# Minibinder substitutions against a DUF5110 domain

The target is a DUF5110 domain-containing protein from Dysgonomonas sp.

Target sequence: MEDDWYEADVTYSNSNTGTKSKYTLVIRVFDDRVVEINFGNGSVHAGQNNNGYTYSGGDLTFYQNKQGKIIGADTTVRVYRNGRYEYYYVEL

Starting binder: RKKERLLRLPPELYRRYRPKLSREARGAVMIYHAMIEVGDLSVEDFAEQAERLLRSGRFDSPEFIEVFSRLARFAQ

Predicted starting complex, target first:
Amino acid sequence: MEDDWYEADVTYSNSNTGTKSKYTLVIRVFDDRVVEINFGNGSVHAGQNNNGYTYSGGDLTFYQNKQGKIIGADTTVRVYRNGRYEYYYVEL
Amino acid sequence: RKKERLLRLPPELYRRYRPKLSREARGAVMIYHAMIEVGDLSVEDFAEQAERLLRSGRFDSPEFIEVFSRLARFAQ
Repeated sequence: MEDDWYEADVTYSNSNTGTKSKYTLVIRVFDDRVVEINFGNGSVHAGQNNNGYTYSGGDLTFYQNKQGKIIGADTTVRVYRNGRYEYYYVEL
Repeated sequence: RKKERLLRLPPELYRRYRPKLSREARGAVMIYHAMIEVGDLSVEDFAEQAERLLRSGRFDSPEFIEVFSRLARFAQ
């Protein structure tokens, strides 16, 4: 998949509430991995250090039709900070 | 035997059911799986959250129920 920014469906949850929120957000793909998720007023990044969080996951799984055309992709991203996980399910 | 990666959703199972799940169901399944995988959600809490989702009426397919049941069995 081309390294670029994409509009994606994102389902978010934090670890304690079971509450799930859904957004359409802009995310960045690099080397078939979601490496950035943008919230409009901030973002989370792979490789981010010194901000007290760990970004893990993001490797895309691709789904194809019978002609071999990619018709979708998804991944789960986990952000660990403040002693808790934040979860992002990203669909392209 | 039960101590290995018990909390991992088999990729073939998710791929089979993914087209039959709503966007909400897909998000719920994958986030709960991620929570169980890292120990952030117990099997008991998983069952409770699944029941809440079923009562909300947004996750009424038999395929969704089967996927959640397998996750609970793996998290035992």

Nothing here has been measured: all structures and effects on binding are model predictions.

## Helices 1 and 2 against the target's strands

Trial 1 makes R18→P in binder helix 1, where the arginine packs on target Y63 and forms salt bridges with D74 and E91. With this substitution, binding is likely to be much poorer. The model cannot place the variant reliably. Proline removes the charge and probably distorts the helix.

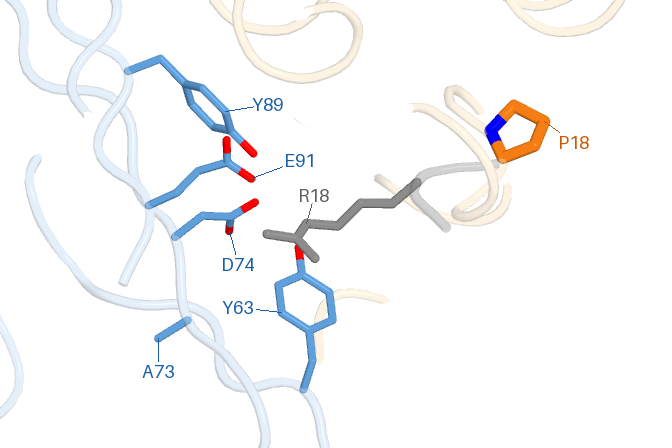
R18→P overlaid on the parent pose near target Y63, D74 and E91, with the old side chain gray, the new one orange and target residues blue. The close-ups each come from a single predicted structure, whose polar contacts are dashed; only those that persist from model to model count as bonds in the text.

Trial 2 combines R15→N, Y32→E and M35→Q. R15 rests on target Y63, Y32 packs against and hydrogen-bonds to K20, and M35 touches S15 and Y87. Compared with the parent sequence, the variant shows a large predicted loss of affinity. Its position is uncertain. Lost packing surface may be responsible, but the three effects cannot be separated.

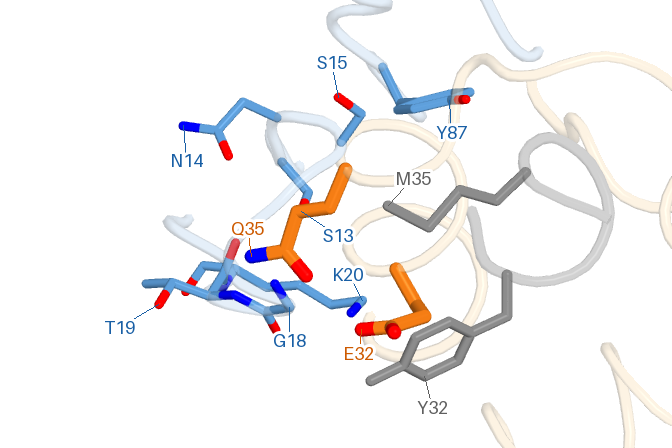
M35→Q and Y32→E overlaid on the parent pose near target S15, K20 and Y87.

Trial 3 makes R18→I, M35→I and D40→W. Binder R18 and M35 have the contacts above, while D40, in the loop after helix 2, packs against and hydrogen-bonds to target Y87. Scoring suggests much poorer binding, and no dependable complex emerges. Removing both charged side chains may contribute.

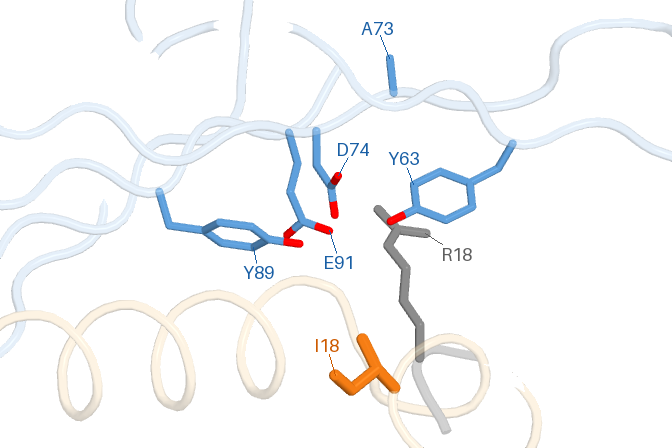
R18→I overlaid on the parent pose near target Y63, D74 and E91.

## Helix 2 near target K20 and K22

Trial 4 makes R23→Y and E24→Y. Binder R23 packs on target D9 and K22, pairs with D9's charge and hydrogen-bonds to the backbone of target Y23; binder E24 only grazes K22. If both become tyrosine, binding is likely to be far poorer. The placement is unreliable, perhaps because two adjacent rings fit this charged patch badly.

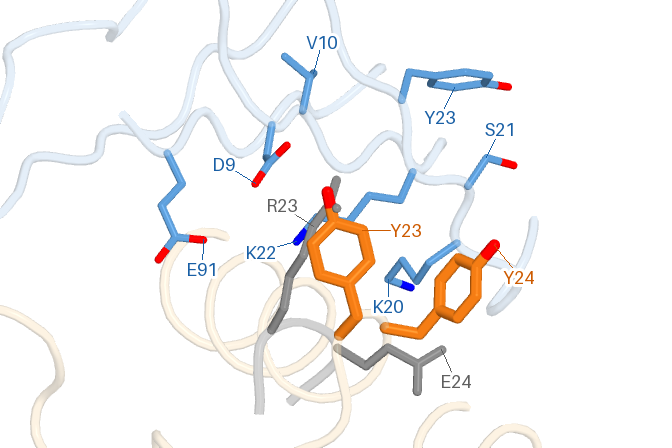
R23→Y and E24→Y near target D9, K22 and Y23.

Trial 5 combines R23→S, E24→D and D40→L, replacing the same two binder residues and the aspartate at target Y87. Against the parent sequence, predicted affinity falls sharply. No trustworthy arrangement is found, so contacts cannot show which substitution matters.

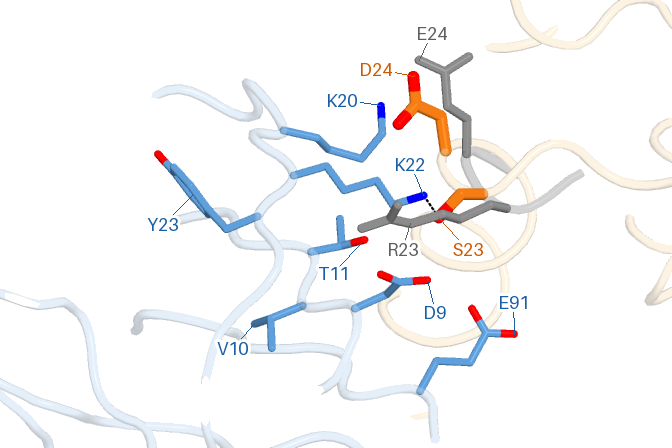
R23→S and E24→D near target D9, K20 and K22.

Trial 6 pairs R23→S with A28→E. The arginine reaches target D9, K22 and Y23, and the alanine packs on K20. Scoring suggests better binding, and this variant becomes the parent sequence. Binder S23 hydrogen-bonds to target K22, while E28 keeps the K20 packing and adds a salt bridge. Making the binder more negative beside two lysines plausibly helps, though neither substitution is tested alone. Serine at 23 is evidently tolerated here, which shifts suspicion in trial 5 toward E24→D or D40→L.

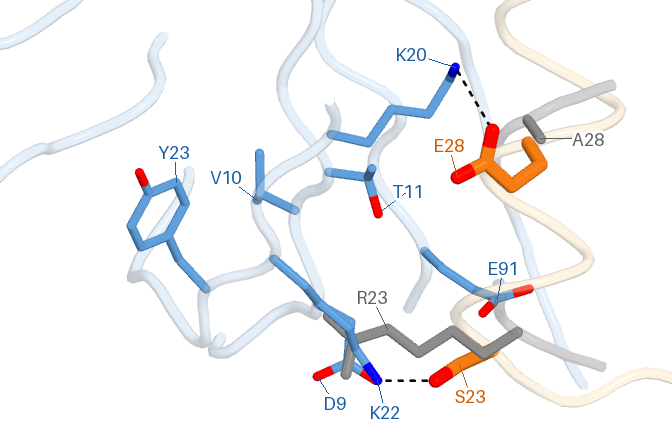
R23→S and A28→E near target D9, K20 and K22.

## The start of helix 1

Trial 7 makes P10→I, replacing a binder proline that has no persistent target contact. With isoleucine here, binding is likely to be much better, and the substitution is carried forward. I10 makes no persistent contact either. Elsewhere, binder A34 and E37 engage target R78 and V38 gains Y87, while some other packing is lost. The contacts do not directly explain the gain; a change in how helix 1 folds or sits is one possibility.

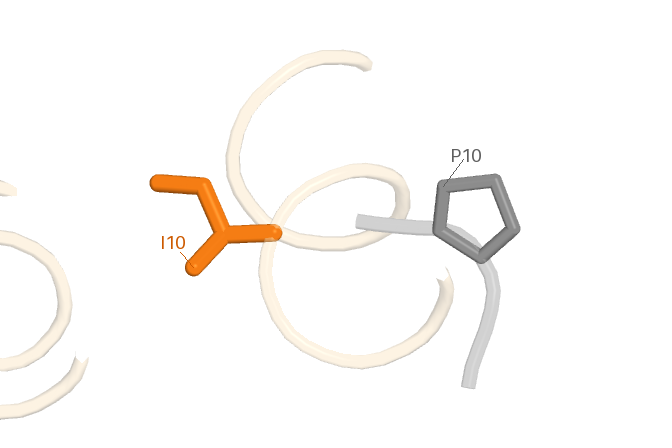
P10→I with the earlier binder overlaid on the new pose and no target residue close enough to draw.

## Helix 2 and the surrounding positions

Trial 8 makes R26→N and A34→E. Binder R26 packs on target Y89 and forms a salt bridge with E91, and A34 lies against R78 and Y87. Relative to the parent sequence, the variant shows a large predicted drop in affinity and cannot be positioned with confidence. Losing the salt bridge, crowding the alanine's site, or both could be the cause.

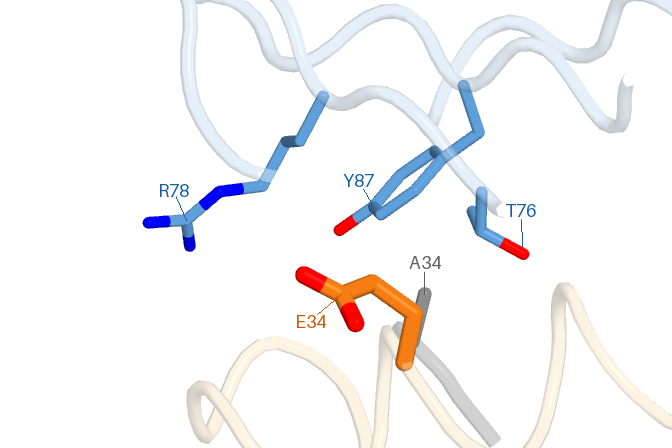
A34→E near target T76, R78 and Y87.

Trial 9 combines G27→M, E37→D and V38→Y. Binder G27 skims target K20 and Y89, E37 pairs with R78, and V38 packs on Y85 and Y87. Scoring suggests poorer binding. M27 packs on target T11, K20 and Y89, and Y38 reaches S56, R78 and the G57 backbone. However, the shorter D37 loses its salt bridge, and binder E28 and I31 lose packing on K20. Methionine may be displacing its neighbours, although this trial does not isolate it.

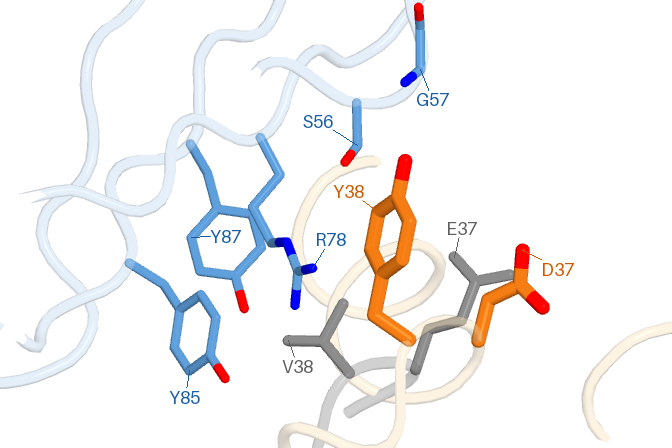
V38→Y and E37→D near target S56, G57 and R78.

Trial 10 makes E48→R in binder helix 3, at a position with no lasting target contact. If this charge is reversed, binding is likely to be comparable, and the parent sequence stays. Arginine also makes no lasting contact, which probably explains the indifference.

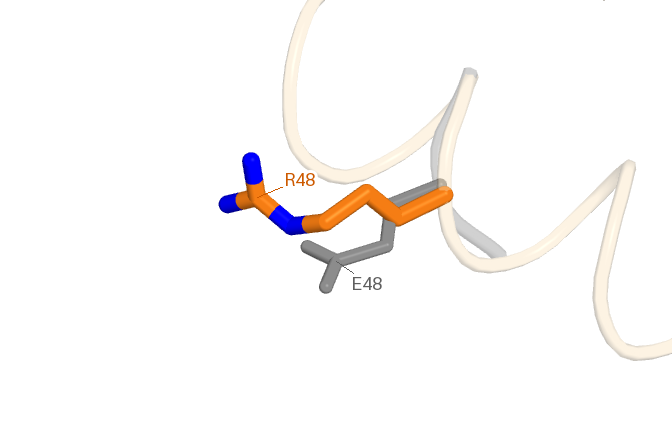
E48→R, with no target residue close enough to draw.

Trial 11 makes Y14→F, G27→A and V38→F. Binder Y14 hydrogen-bonds to target D74 and Y89, G27 skims K20 and Y89, and V38 rests on Y85 and Y87. Compared with the parent sequence, the variant gains predicted affinity, and all three substitutions are kept. F14 now packs on target Y63, A27 on T11 and Y89, and F38 on S56 and R78. The new nonpolar packing seems to outweigh lost polar contacts, including binder R18's salt bridge to D74, but the credit cannot be divided.

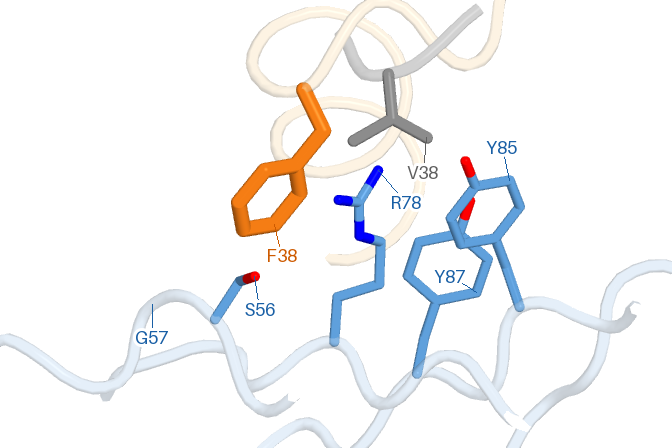
V38→F near target S56, R78, Y85 and Y87.

Trial 12 pairs Y17→L with A34→T. Binder Y17, in helix 1, has no consistent target contact, and A34 now packs on target T76. Scoring suggests poorer binding. T34 adds a hydrogen bond to T76 and packing on Y87, while L17 stays out of contact, so these contacts do not explain the decline. Threonine's low helix propensity, or lost packing within the binder at 17, might.

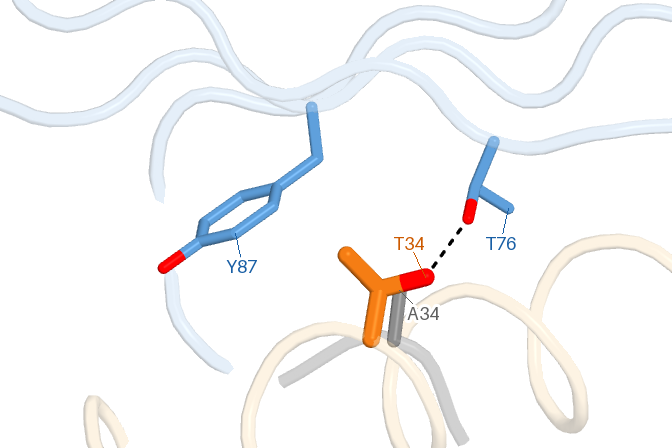
A34→T near target T76 and Y87.

## The loop at target R78 and the edge at K20

Trial 13 makes D40→V. The binder aspartate now packs on target R78, Y85 and Y87, with a salt bridge to R78 and a hydrogen bond to Y87. With valine instead, binding is likely to be far poorer. V40 retains only the Y85 packing. The carboxylate appears important, consistent with the unfavorable predictions for the variants carrying tryptophan or leucine here.

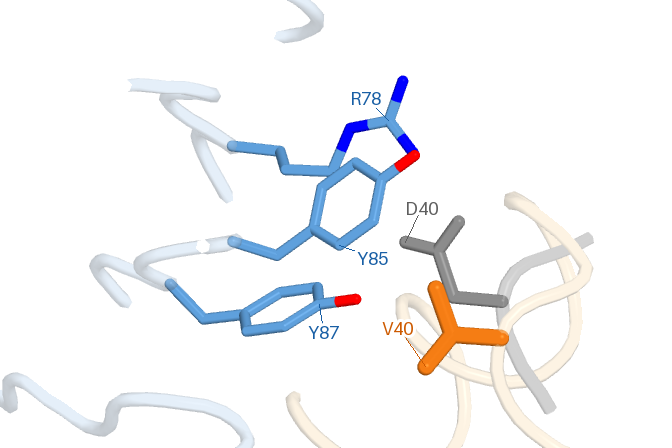
D40→V near target R78, Y85 and Y87.

Trial 14 makes E28→F, replacing the binder glutamate that packs on target K20 and pairs with its charge. Against the parent sequence, predicted affinity falls. F28 merely brushes target T17 and G18. The ring apparently finds little to make up for the salt bridge, supporting a role for glutamate in trial 6.

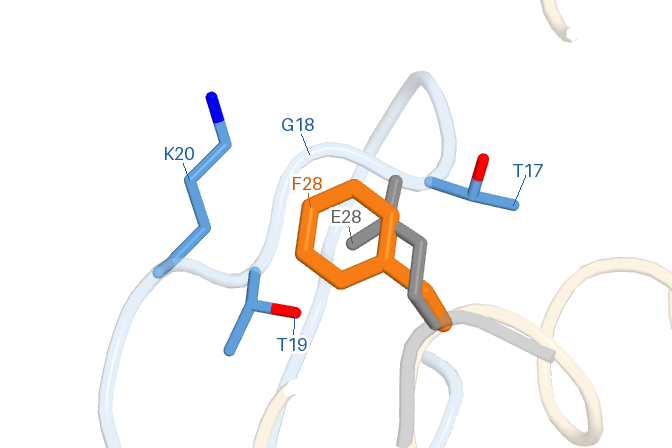
E28→F near target T17, G18 and K20.

## Helix 3 and the helix 2 face at target T11

Trial 15 makes E51→R at another helix 3 position without stable target contact. Scoring suggests essentially unchanged binding, and the substitution is not kept. R51 likewise stays clear, so its charge probably matters little to the interface.

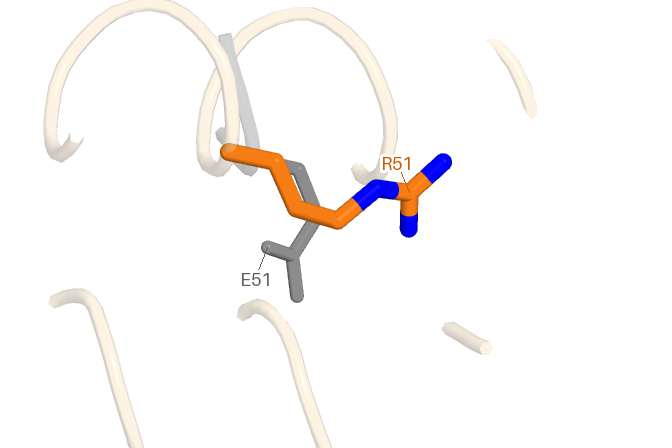
E51→R, with no target residue close enough to draw.

Trial 16 makes A27→L, where the binder alanine packs on target T11 and Y89. If leucine takes its place, binding is likely to be much poorer. The model finds no convincing docked position. The space probably suits a methyl group but little more, which also fits the methionine variant in trial 9.

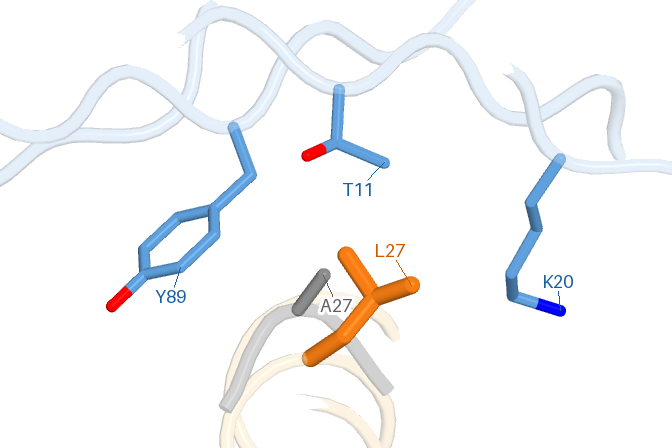
A27→L near target T11, K20 and Y89.

Trial 17 pairs A27→D, at that same site, with R58→F, in a binder loop lacking regular target contact. Compared with the parent sequence, the variant shows a large predicted loss of affinity. D27 hydrogen-bonds to target T11 and forms a salt bridge with K22, but sits near the like-charged E91, and binder I31 loses its packing on Y89. Repulsion and crowding are plausible causes, though F58, still out of contact, could contribute.

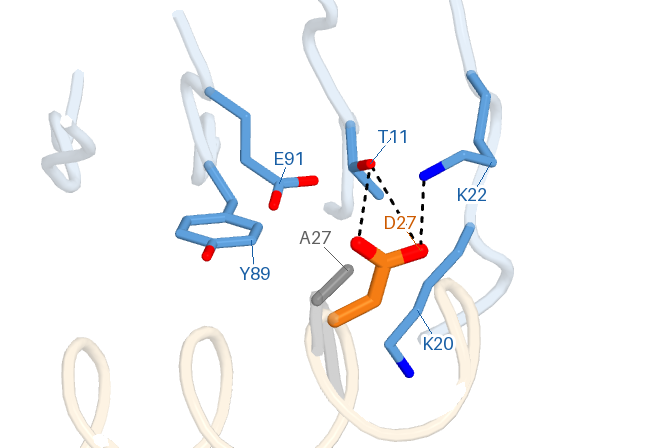
A27→D near target T11, K22 and E91.

## What the target wants from a binder

The best design comes from trial 11 and carries P10→I, Y14→F, R23→S, G27→A, A28→E and V38→F. It is predicted to bind much better than the starting binder, with a confidently modelled interface.

Final binder: RKKERLLRLIPELFRRYRPKLSSEARAEVMIYHAMIEFGDLSVEDFAEQAERLLRSGRFDSPEFIEVFSRLARFAQ

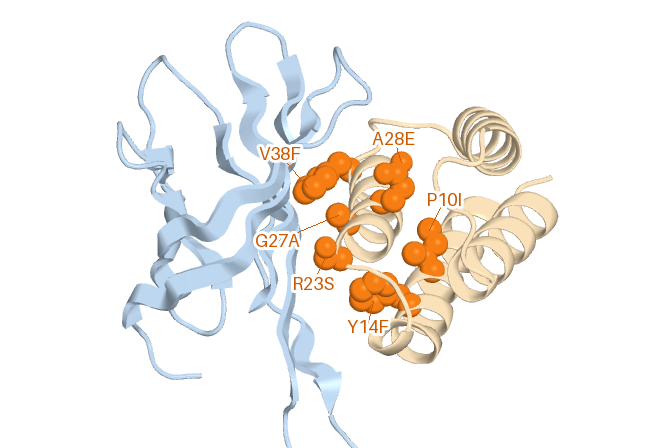
The final complex, with the target pale blue, the binder pale orange and side chains that differ from the start as orange spheres.

The predictions favor a nonpolar face on helix 2, with binder M30, I31 and M35 covering target Y87 and Y89, F38 against S56 and R78, and small alanines at 27 and 34. In helix 1, binder F14, R15 and R18 pack on target Y63. Isoleucine is favored over proline at 10, despite lying outside the contact surface.

Around this face, the predictions favor complementary polar groups: binder D40 at target R78 and Y87, E28 at K20, R26 at E91 and S23 at K22. Single substitutions support D40 and E28 most directly. Binder positions 48 and 51 tolerate charge reversal.

The predictions disfavor proline at 18, nonpolar replacements at 28 or 40, and anything bulky or acidic at 27. Variants with larger residues at 34 also fare worse, though always alongside another substitution.